# Fitting a minibinder to the edge of a cupin

The exposed edge of a β-sheet poses a double chemical problem. Its backbone offers hydrogen bonds that demand precise alignment, while the greasy, polar and charged side chains around it each need a suitable neighbour. The target here, a cupin from Chloroflexota, presents such a site to an 86-residue minibinder.

Target sequence: MAVKQDVVTITRWTGGQHPSISAINRLMNKEGLTPYLWSHSPNTRQAVRSHGYHKVLYVAEGSVEVILPDSNQRVVLRRGDRLDVPAGVRHGLHVGSGGAKCIEAALRPIR

Starting binder: NEDEIVEVDMSNPEEGKAFREGMDDFLQFQKEYRKIAEENAGKSPAVRAAALDKKLQKFKKLLKKKGLLTPAMQKLLALFARQVNQ

Structure prediction before any mutation:
Amino acid sequence: MAVKQDVVTITRWTGGQHPSISAINRLMNKEGLTPYLWSHSPNTRQAVRSHGYHKVLYVAEGSVEVILPDSNQRVVLRRGDRLDVPAGVRHGLHVGSGGAKCIEAALRPIR
Amino acid sequence: NEDEIVEVDMSNPEEGKAFREGMDDFLQFQKEYRKIAEENAGKSPAVRAAALDKKLQKFKKLLKKKGLLTPAMQKLLALFARQVNQ
């Protein structure tokens, strides 16, 4: 029996200047992550899926909309925003009209 | 740019798909690689580097056998290895 145990965590950027790709990369490296940068065409949809690992994602350029079907939520993430998706949590991503670049890393599940 | 980061173009579905499929293996490799680094911390730099390189090459062979050793994954492995070897 599979039980959904966690919701996603969204951490909004509150600084005066949006962080650079370099700044996000350094921050994630200090957390012990090995991030990579991905890019995607405007208006592209990534299908709803889950992972066996915890996902950390920062929006570095553009925007994405996170689709959370199990809670019937949609949330827009913009430059500097961070998303934490626990292992097993279903989610989809819709890339904004200006495209997106995101910095993503995976780690072992967190309780 | 001084801050090296591996880039993956997800608009290329073959590259993106293979990269994501290799991520569970990469996470397990990271754990094992760090353990080898810790086990060899008191040894000479040459001995430590050799032990780490042996593990790295074994993992590359595993990914190649699975068809998951993409150029982006190779760059990610090199970046990670340098971060641990410092």
């Amino acid at each position: 029996m599979a039980v959904k145990q966690d919701v996603v965590t969204i951490t909004r950027w509150t600084g005066g200047q949006h962080p650079s790709i370099s700044a996000i990369n350094r921050l994630m490296n200090k957390e012990g992550l090995t991030p990579y940068l991905w890019s995607h065409s405007p208006n592209t949809r990534q299908a709803v899926r889950s992972h066996g690992y915890h996902k950390v994602l920062y929006v570095a350029e553009g925007s994405v909309e996170v689709i959370l079907p199990d809670s019937n939520q949609r949330v827009v993430l913009r430059r500097g925003d961070r998303l934490d998706v626990p292992a097993g949590v279903r989610h989809g991503l819709h890339v904004g009209s200006g495209g997106a670049k995101c910095i993503e890393a995976a780690l072992r599940p967190i309780r | 740019n001084e801050d090296e980061i591996v880039e993956v173009d997800m608009s290329n579905p073959e590259e993106g798909k293979a990269f994501r499929e290799g991520m569970d293996d990469f996470l397990q490799f990271q754990k094992e690689y760090r353990k080898i680094a810790e086990e060899n911390a008191g040894k000479s730099p040459a001995v430590r580097a050799a032990a780490l390189d042996k593990k790295l090459q074994k993992f590359k062979k595993l990914l190649k056998k699975k068809g998951l050793l993409t150029p982006a994954m190779q760059k990610l492995l090199a970046l990670f290895a340098r971060q641990v070897n410092q």

Every structure and outcome below comes from computation, so the verdicts reflect predicted interfaces rather than measured affinities. Mutations are always in the binder, and each trial is compared with the running best.

## Trial 1: F19Y, L27V, Q28S

Q: In the binder's first helix, F19 rests on target Y36, L27 meets target Y53 and L107, and Q28 has no steady partner. Do F19Y, L27V and Q28S favour binding or disfavour it?

A: They favour it in the prediction, and this becomes the running best. Y19 hydrogen-bonds to target K55 and E104, while the shorter V27 adds target A106 and R108 to its contacts. Either could help, but the trial cannot separate them.

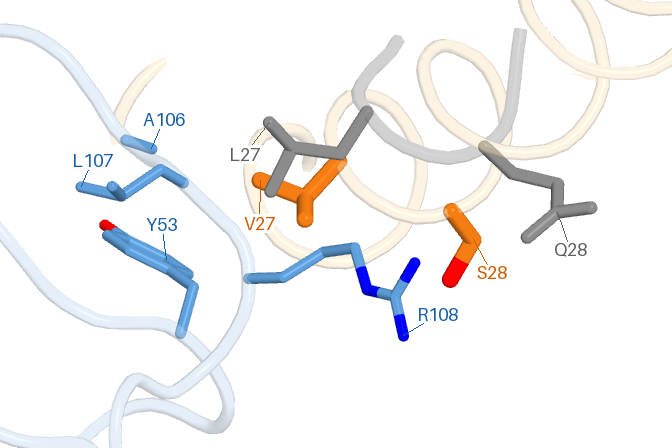
L27V and Q28S beside target Y53, A106, L107 and R108, with old side chains gray, new ones orange and target residues blue. Throughout, dashed lines are the polar contacts of just the one model drawn; the text follows the consensus of the predictions, so the two can differ.

## Trial 2: S28Q

Q: Binder S28 makes no lasting target contact. Verdict on S28Q?

A: Neutral, as computed, and S28 stays. Glutamine finds no partner either, suggesting that the previous gain comes from position 19, 27 or both.

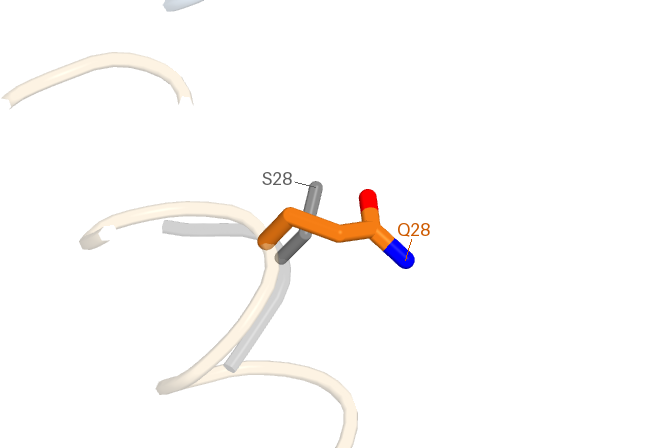
S28Q, with no target residue near enough to draw.

## Trial 3: D24S

Q: In helix 1, D24 hydrogen-bonds to the backbone of target G52 and leans on Y53. Would D24S be considered affinity-maturing?

A: No, predicted affinity stays flat, and D24 is kept. Serine retains only the Y53 contact, so the hydrogen bond seems dispensable.

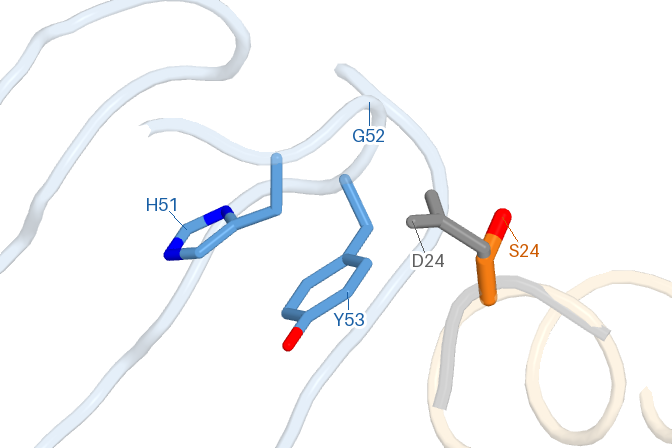
D24S near target H51, G52 and Y53.

## Trial 4: V6Y

Q: Just before the binder's strand, V6 pairs backbone to backbone with target L37. Does binding get worse or better with V6Y?

A: Far worse, the prediction says. The pairing survives, but binder V8 and M23 lose contact with target Y36 and Y53, respectively. The bulky ring may disturb how the binder sits.

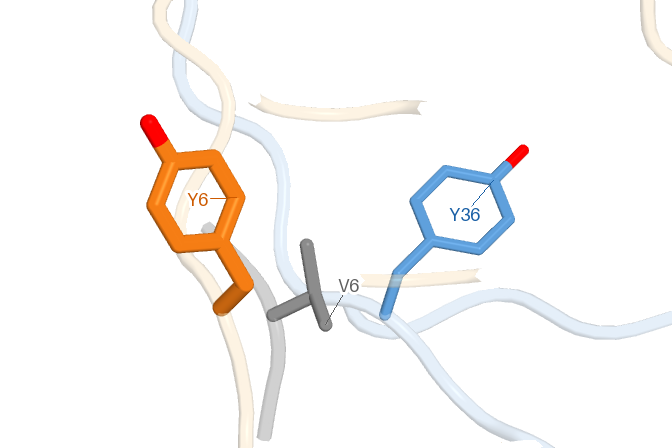
V6Y beside target Y36.

## Trial 5: I5L, M10L, R20E

Q: Binder I5 nestles among target N25, P35, Y36, L37 and I103. Binder M10 covers target W38 and H40, and R20 touches target R49. Is binding impaired by I5L, M10L and R20E?

A: No, it is predicted to be preserved, and the running best stands. Both leucines keep the old contacts, as suits conservative hydrophobic swaps. E20 retains a backbone hydrogen bond with target R49 but forms no salt bridge here.

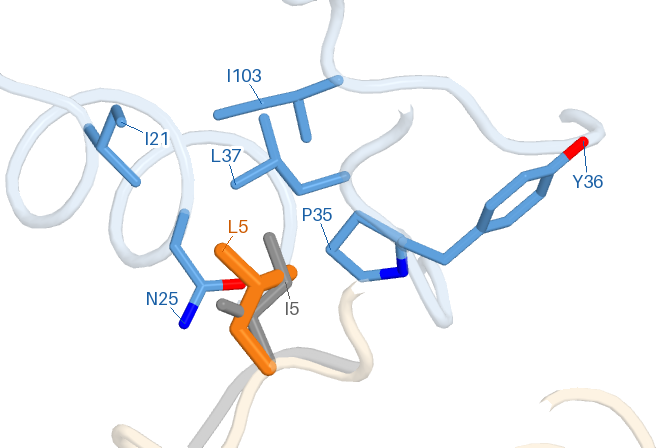
I5L among target I21, N25, P35, Y36, L37 and I103.

## Trial 6: D24K, K31S, L79P

Q: Binder D24 contacts target G52 and Y53, K31 lies against target R108, and L79, in helix 3, meets target T34. Do D24K, K31S and L79P favour binding or disfavour it?

A: They strongly disfavour it in the model. None of the new residues holds a steady contact, and the binder shifts, losing contacts with target N25. A helix-distorting proline is a plausible cause, though it is not tested alone.

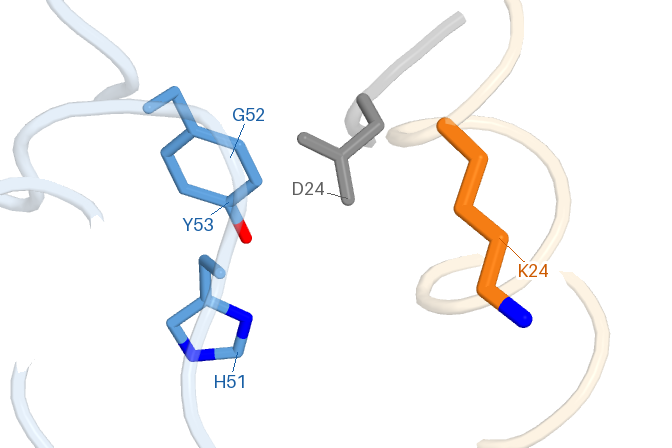
D24K near target H51, G52 and Y53.

## Trial 7: D3S, M10I, L79Y

Q: Binder loop residue D3 bonds to target N25 and salt-bridges R26. Binder M10 lies on target W38 and H40, and L79 on target T34. Verdict on D3S, M10I and L79Y?

A: Highly detrimental, by prediction. S3 loses both partners, whereas I10 keeps its contacts and Y79 adds a hydrogen bond to target N29. The lost charge pair may matter, but the other mutations could share the blame.

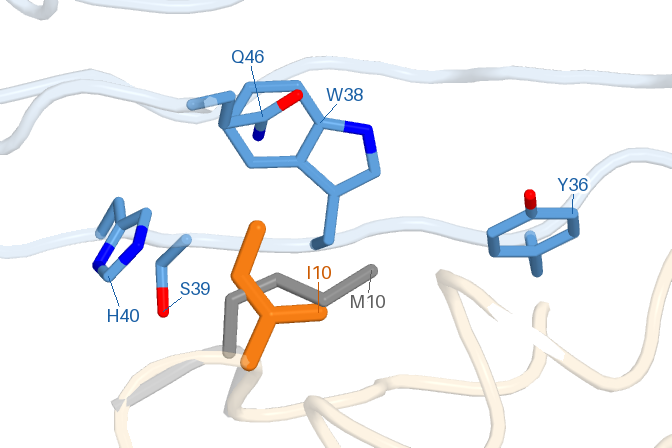
M10I with target Y36, W38, S39, H40 and Q46.

## Trial 8: I5K, R20E, Q83N

Q: Binder I5 occupies the patch around target L37 and I103, R20 touches target R49, and Q83 hydrogen-bonds to target T34. Would I5K, R20E and Q83N mature affinity?

A: No, predicted affinity erodes sharply. The binder cannot be placed reliably, leaving no contacts to interpret. Lysine in a largely hydrophobic patch is the chemical suspect, since burying a charge is costly.

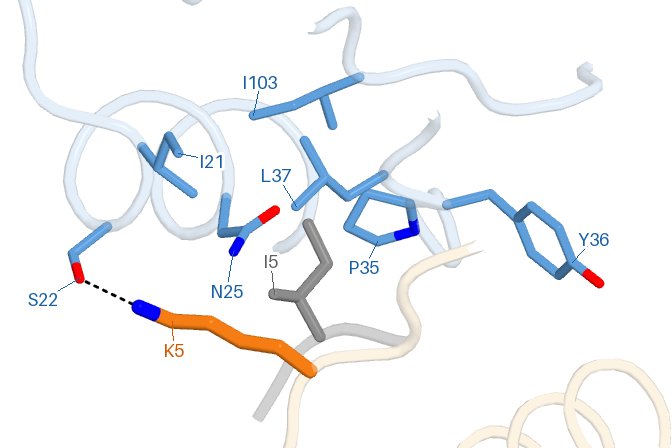
I5K with target I21, S22, N25, P35, Y36, L37 and I103.

## Trial 9: E7D

Q: On the binder's strand, E7 lies against target L37. Is binding worse or better with E7D?

A: Worse, according to the model. D7 still touches L37, but binder V8 loses target Y36. Aspartate is shorter and generally less suited to strands, which may explain the decline.

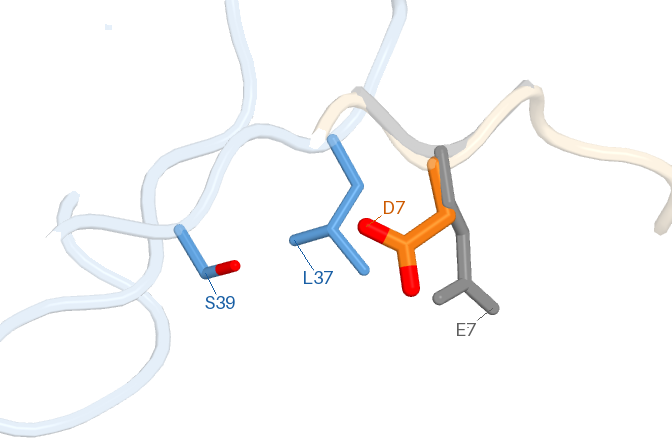
E7D beside target L37 and S39.

## Trial 10: V27A

Q: Binder V27 faces target Y53, A106, L107 and R108. Is binding impaired by V27A?

A: Not at all; predicted binding is enhanced, and A27 joins the running best. Alanine keeps target Y53, and both it and binder K31 now reach target P109. A smaller side chain probably lets the helix settle more comfortably.

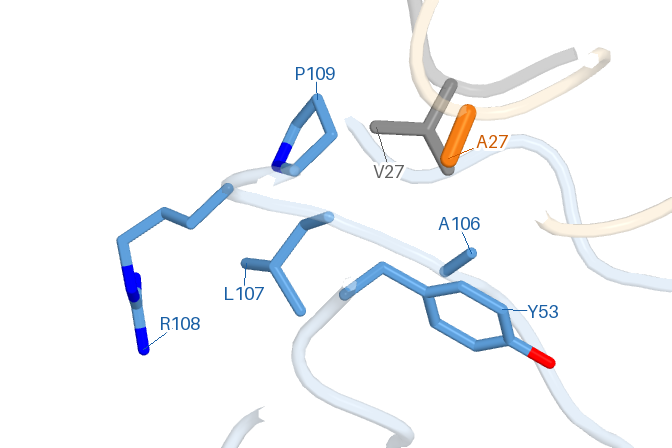
V27A with target Y53, A106, L107, R108 and P109.

## Trial 11: V6A, Y19F, R20E

Q: Binder V6 pairs with target L37, Y19 contacts target Y36, W38 and E104, and R20 grazes target R49. Do V6A, Y19F and R20E favour binding or disfavour it?

A: They favour it, as modelled, and all three are carried forward. A6 keeps the backbone pairing, F19 retains only target Y36, and E20 salt-bridges target R49. Replacing like charges with opposite ones makes chemical sense, but R20E also appears in the neutral trial 5 and the poor trial 8, so reduced bulk at position 6 may matter too.

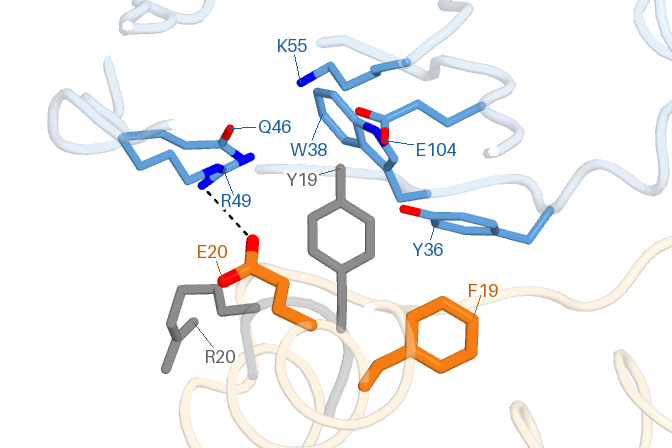
Y19F and R20E with target Y36, W38, Q46, R49, K55 and E104.

## Trial 12: D9T, K31D, Q83Y

Q: Binder D9 brushes target S39, K31 contacts target P109 and R111, and Q83 hydrogen-bonds to target L33 and T34. Verdict on D9T, K31D and Q83Y?

A: Detrimental, in the prediction. D31 salt-bridges target R108 and Y83 rests on target G32, but binder V8 and M10 lose their backbone bonds to target S39. The new contacts apparently cannot repay the lost hydrogen bonds.

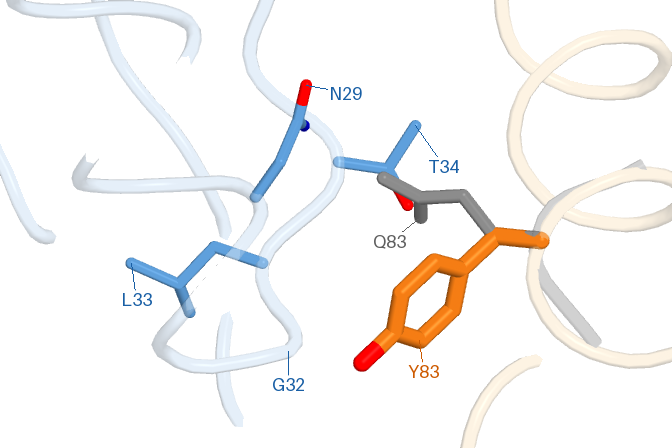
Q83Y near target N29, G32, L33 and T34.

## Trial 13: A6I, K31V, L79K

Q: Binder A6 pairs with target L37, K31 reaches target P109 and R111, and L79 skims target T34. Would A6I, K31V and L79K count as affinity-maturing?

A: No, computed affinity erodes. K79 bonds to target N25 and N29, but V31 gives up target R111. I6 presses on target Y36 while binder I5 loses target P35, Y36 and I103, suggesting that bulk at position 6 dislodges its neighbour.

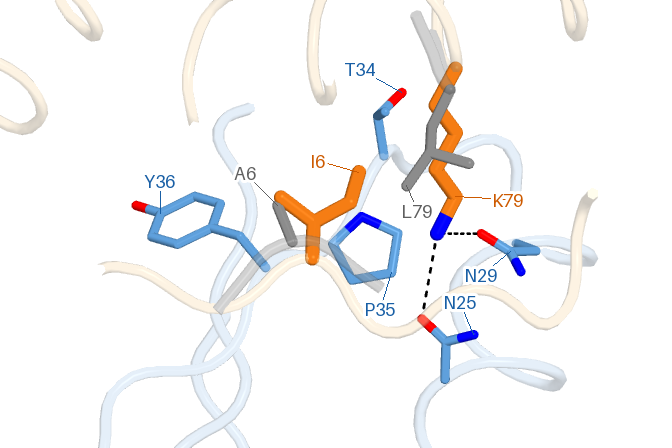
A6I and L79K with target N25, N29, T34, P35 and Y36.

## Trial 14: E2R, R34W, L79G

Q: Binder R34 hydrogen-bonds to the backbone of target G52. Binder E2 lightly touches target N25 and N29, as L79 does target T34. Does binding get worse or better with E2R, R34W and L79G?

A: Worse is the prediction. W34 trades the hydrogen bond for contact with target R108, and binder D3 and E4 lose their links to target R26 and N25. An arginine at position 2 might unsettle that loop, and glycine might loosen helix 3.

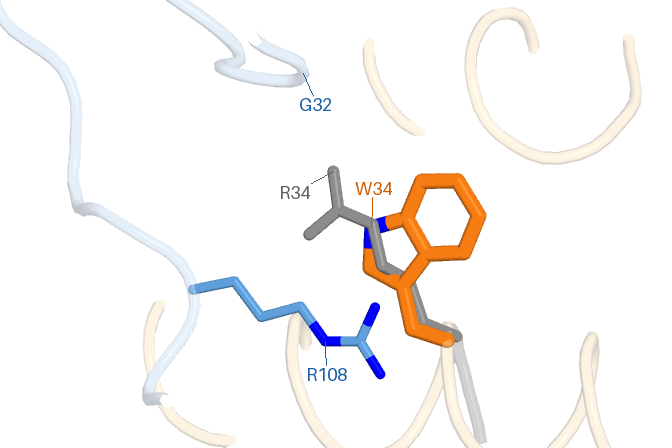
R34W with target G32 and R108.

## Trial 15: L76Q, F80A, Q83H

Q: In helix 3, L76, F80 and Q83 all contact target T34. Is binding impaired by L76Q, F80A and Q83H?

A: No, modelled binding is preserved, and the running best is unchanged. A80 hardly reaches target T34, but Q76 bonds to that residue's backbone and H83 to target N29. Polar contacts may compensate for lost packing.

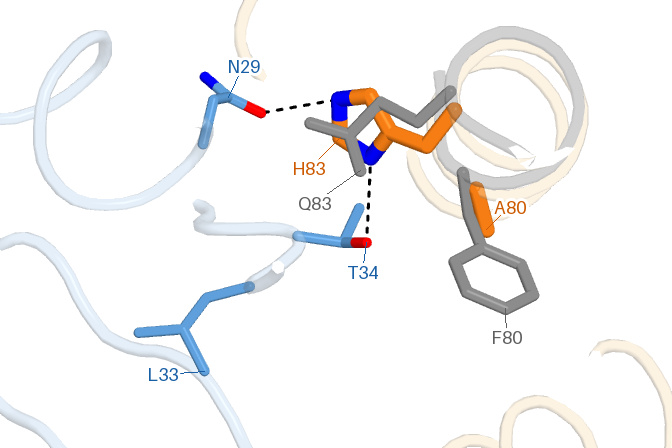
Q83H and F80A beside target N29, L33 and T34.

## Trial 16: I5Y, S28E, Q83K

Q: Binder I5 fills the patch around target I103, S28 grazes target P109 and R111, and Q83 bonds to target L33 and T34. Do I5Y, S28E and Q83K favour binding or disfavour it?

A: They are predicted to disfavour it. K83 keeps both bonds and E28 has no steady partner, while Y5 gains target I21 but loses P35, Y36 and I103. The ring probably fits less well than a branched aliphatic side chain.

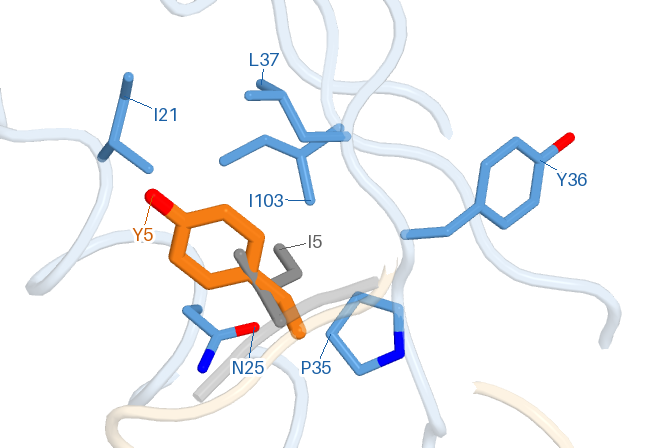
I5Y among target I21, N25, P35, Y36, L37 and I103.

## Trial 17: E7W, F19I, F80Q

Q: Binder E7, F19 and F80 rest on target L37, Y36 and T34, respectively. Verdict on E7W, F19I and F80Q?

A: Neutral, as computed, so none is kept. All three contacts persist, and W7 and Q80 hydrogen-bond to target S39 and T34. Binder E20 loses its salt bridge, perhaps offsetting those gains.

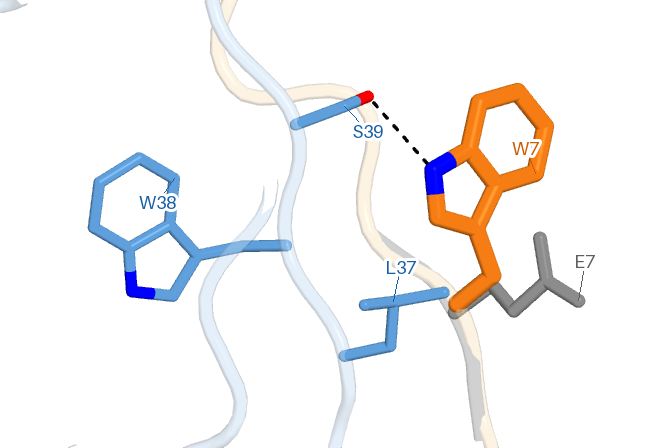
E7W beside target L37, W38 and S39.

## Trial 18: A6L, D9Q, D24M

Q: Binder A6 pairs with target L37, D9 brushes target S39, and D24 skims target G52 and Y53. Would A6L, D9Q and D24M mature affinity?

A: No, predicted affinity falls steeply. Q9 and M24 remain marginal contacts. L6 leans on target Y36, and both backbone bonds to target S39 disappear, again suggesting crowding at position 6.

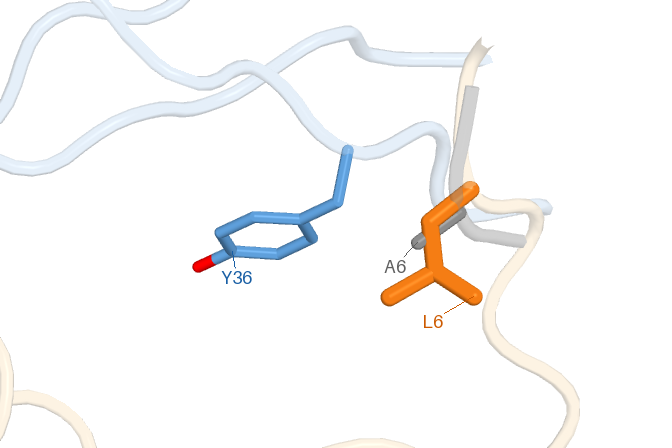
A6L beside target Y36.

## What this target wants

The overall best comes from trial 11. It differs from the start by V6A, R20E, L27A and Q28S, ranks far above it, and has a confidently predicted interface.

Final binder: NEDEIAEVDMSNPEEGKAFEEGMDDFASFQKEYRKIAEENAGKSPAVRAAALDKKLQKFKKLLKKKGLLTPAMQKLLALFARQVNQ

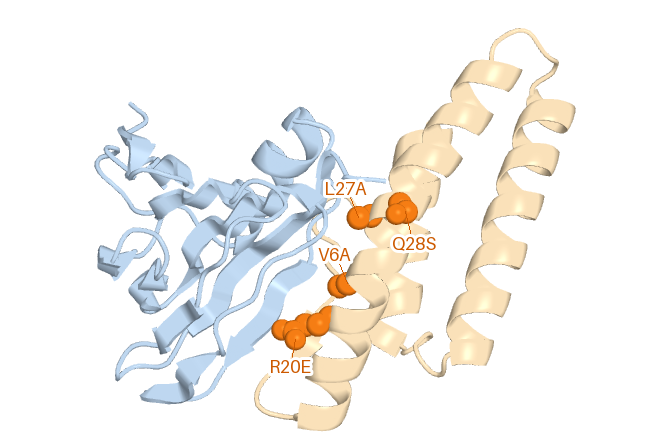
The final complex, with the target pale blue, the binder pale orange and side chains that differ from the start as orange spheres.

The predictions favour a binder whose residues 6, 8 and 10 pair through their backbones with target L37 and S39. Around this pairing they prefer isoleucine or leucine at binder position 5, a small residue at 6, and methionine or leucine at 10, over target W38 and H40.

Along helix 1, they favour alanine at 27 against target Y53 and a hydrophobic side chain at 19 against target Y36. Acidic residues at binder positions 3 and 20 complement target R26 and R49, although neither is tested alone. Helix 3 accepts several ways of contacting target T34.

The single mutations to avoid are tyrosine at binder position 6 and aspartate at 7. Combined mutations also argue, less directly, against other large residues at 6, lysine or tyrosine at 5, replacing K31, and proline or glycine at 79. In these models, extra side-chain contacts do not rescue a design that loses its backbone pairing with target S39.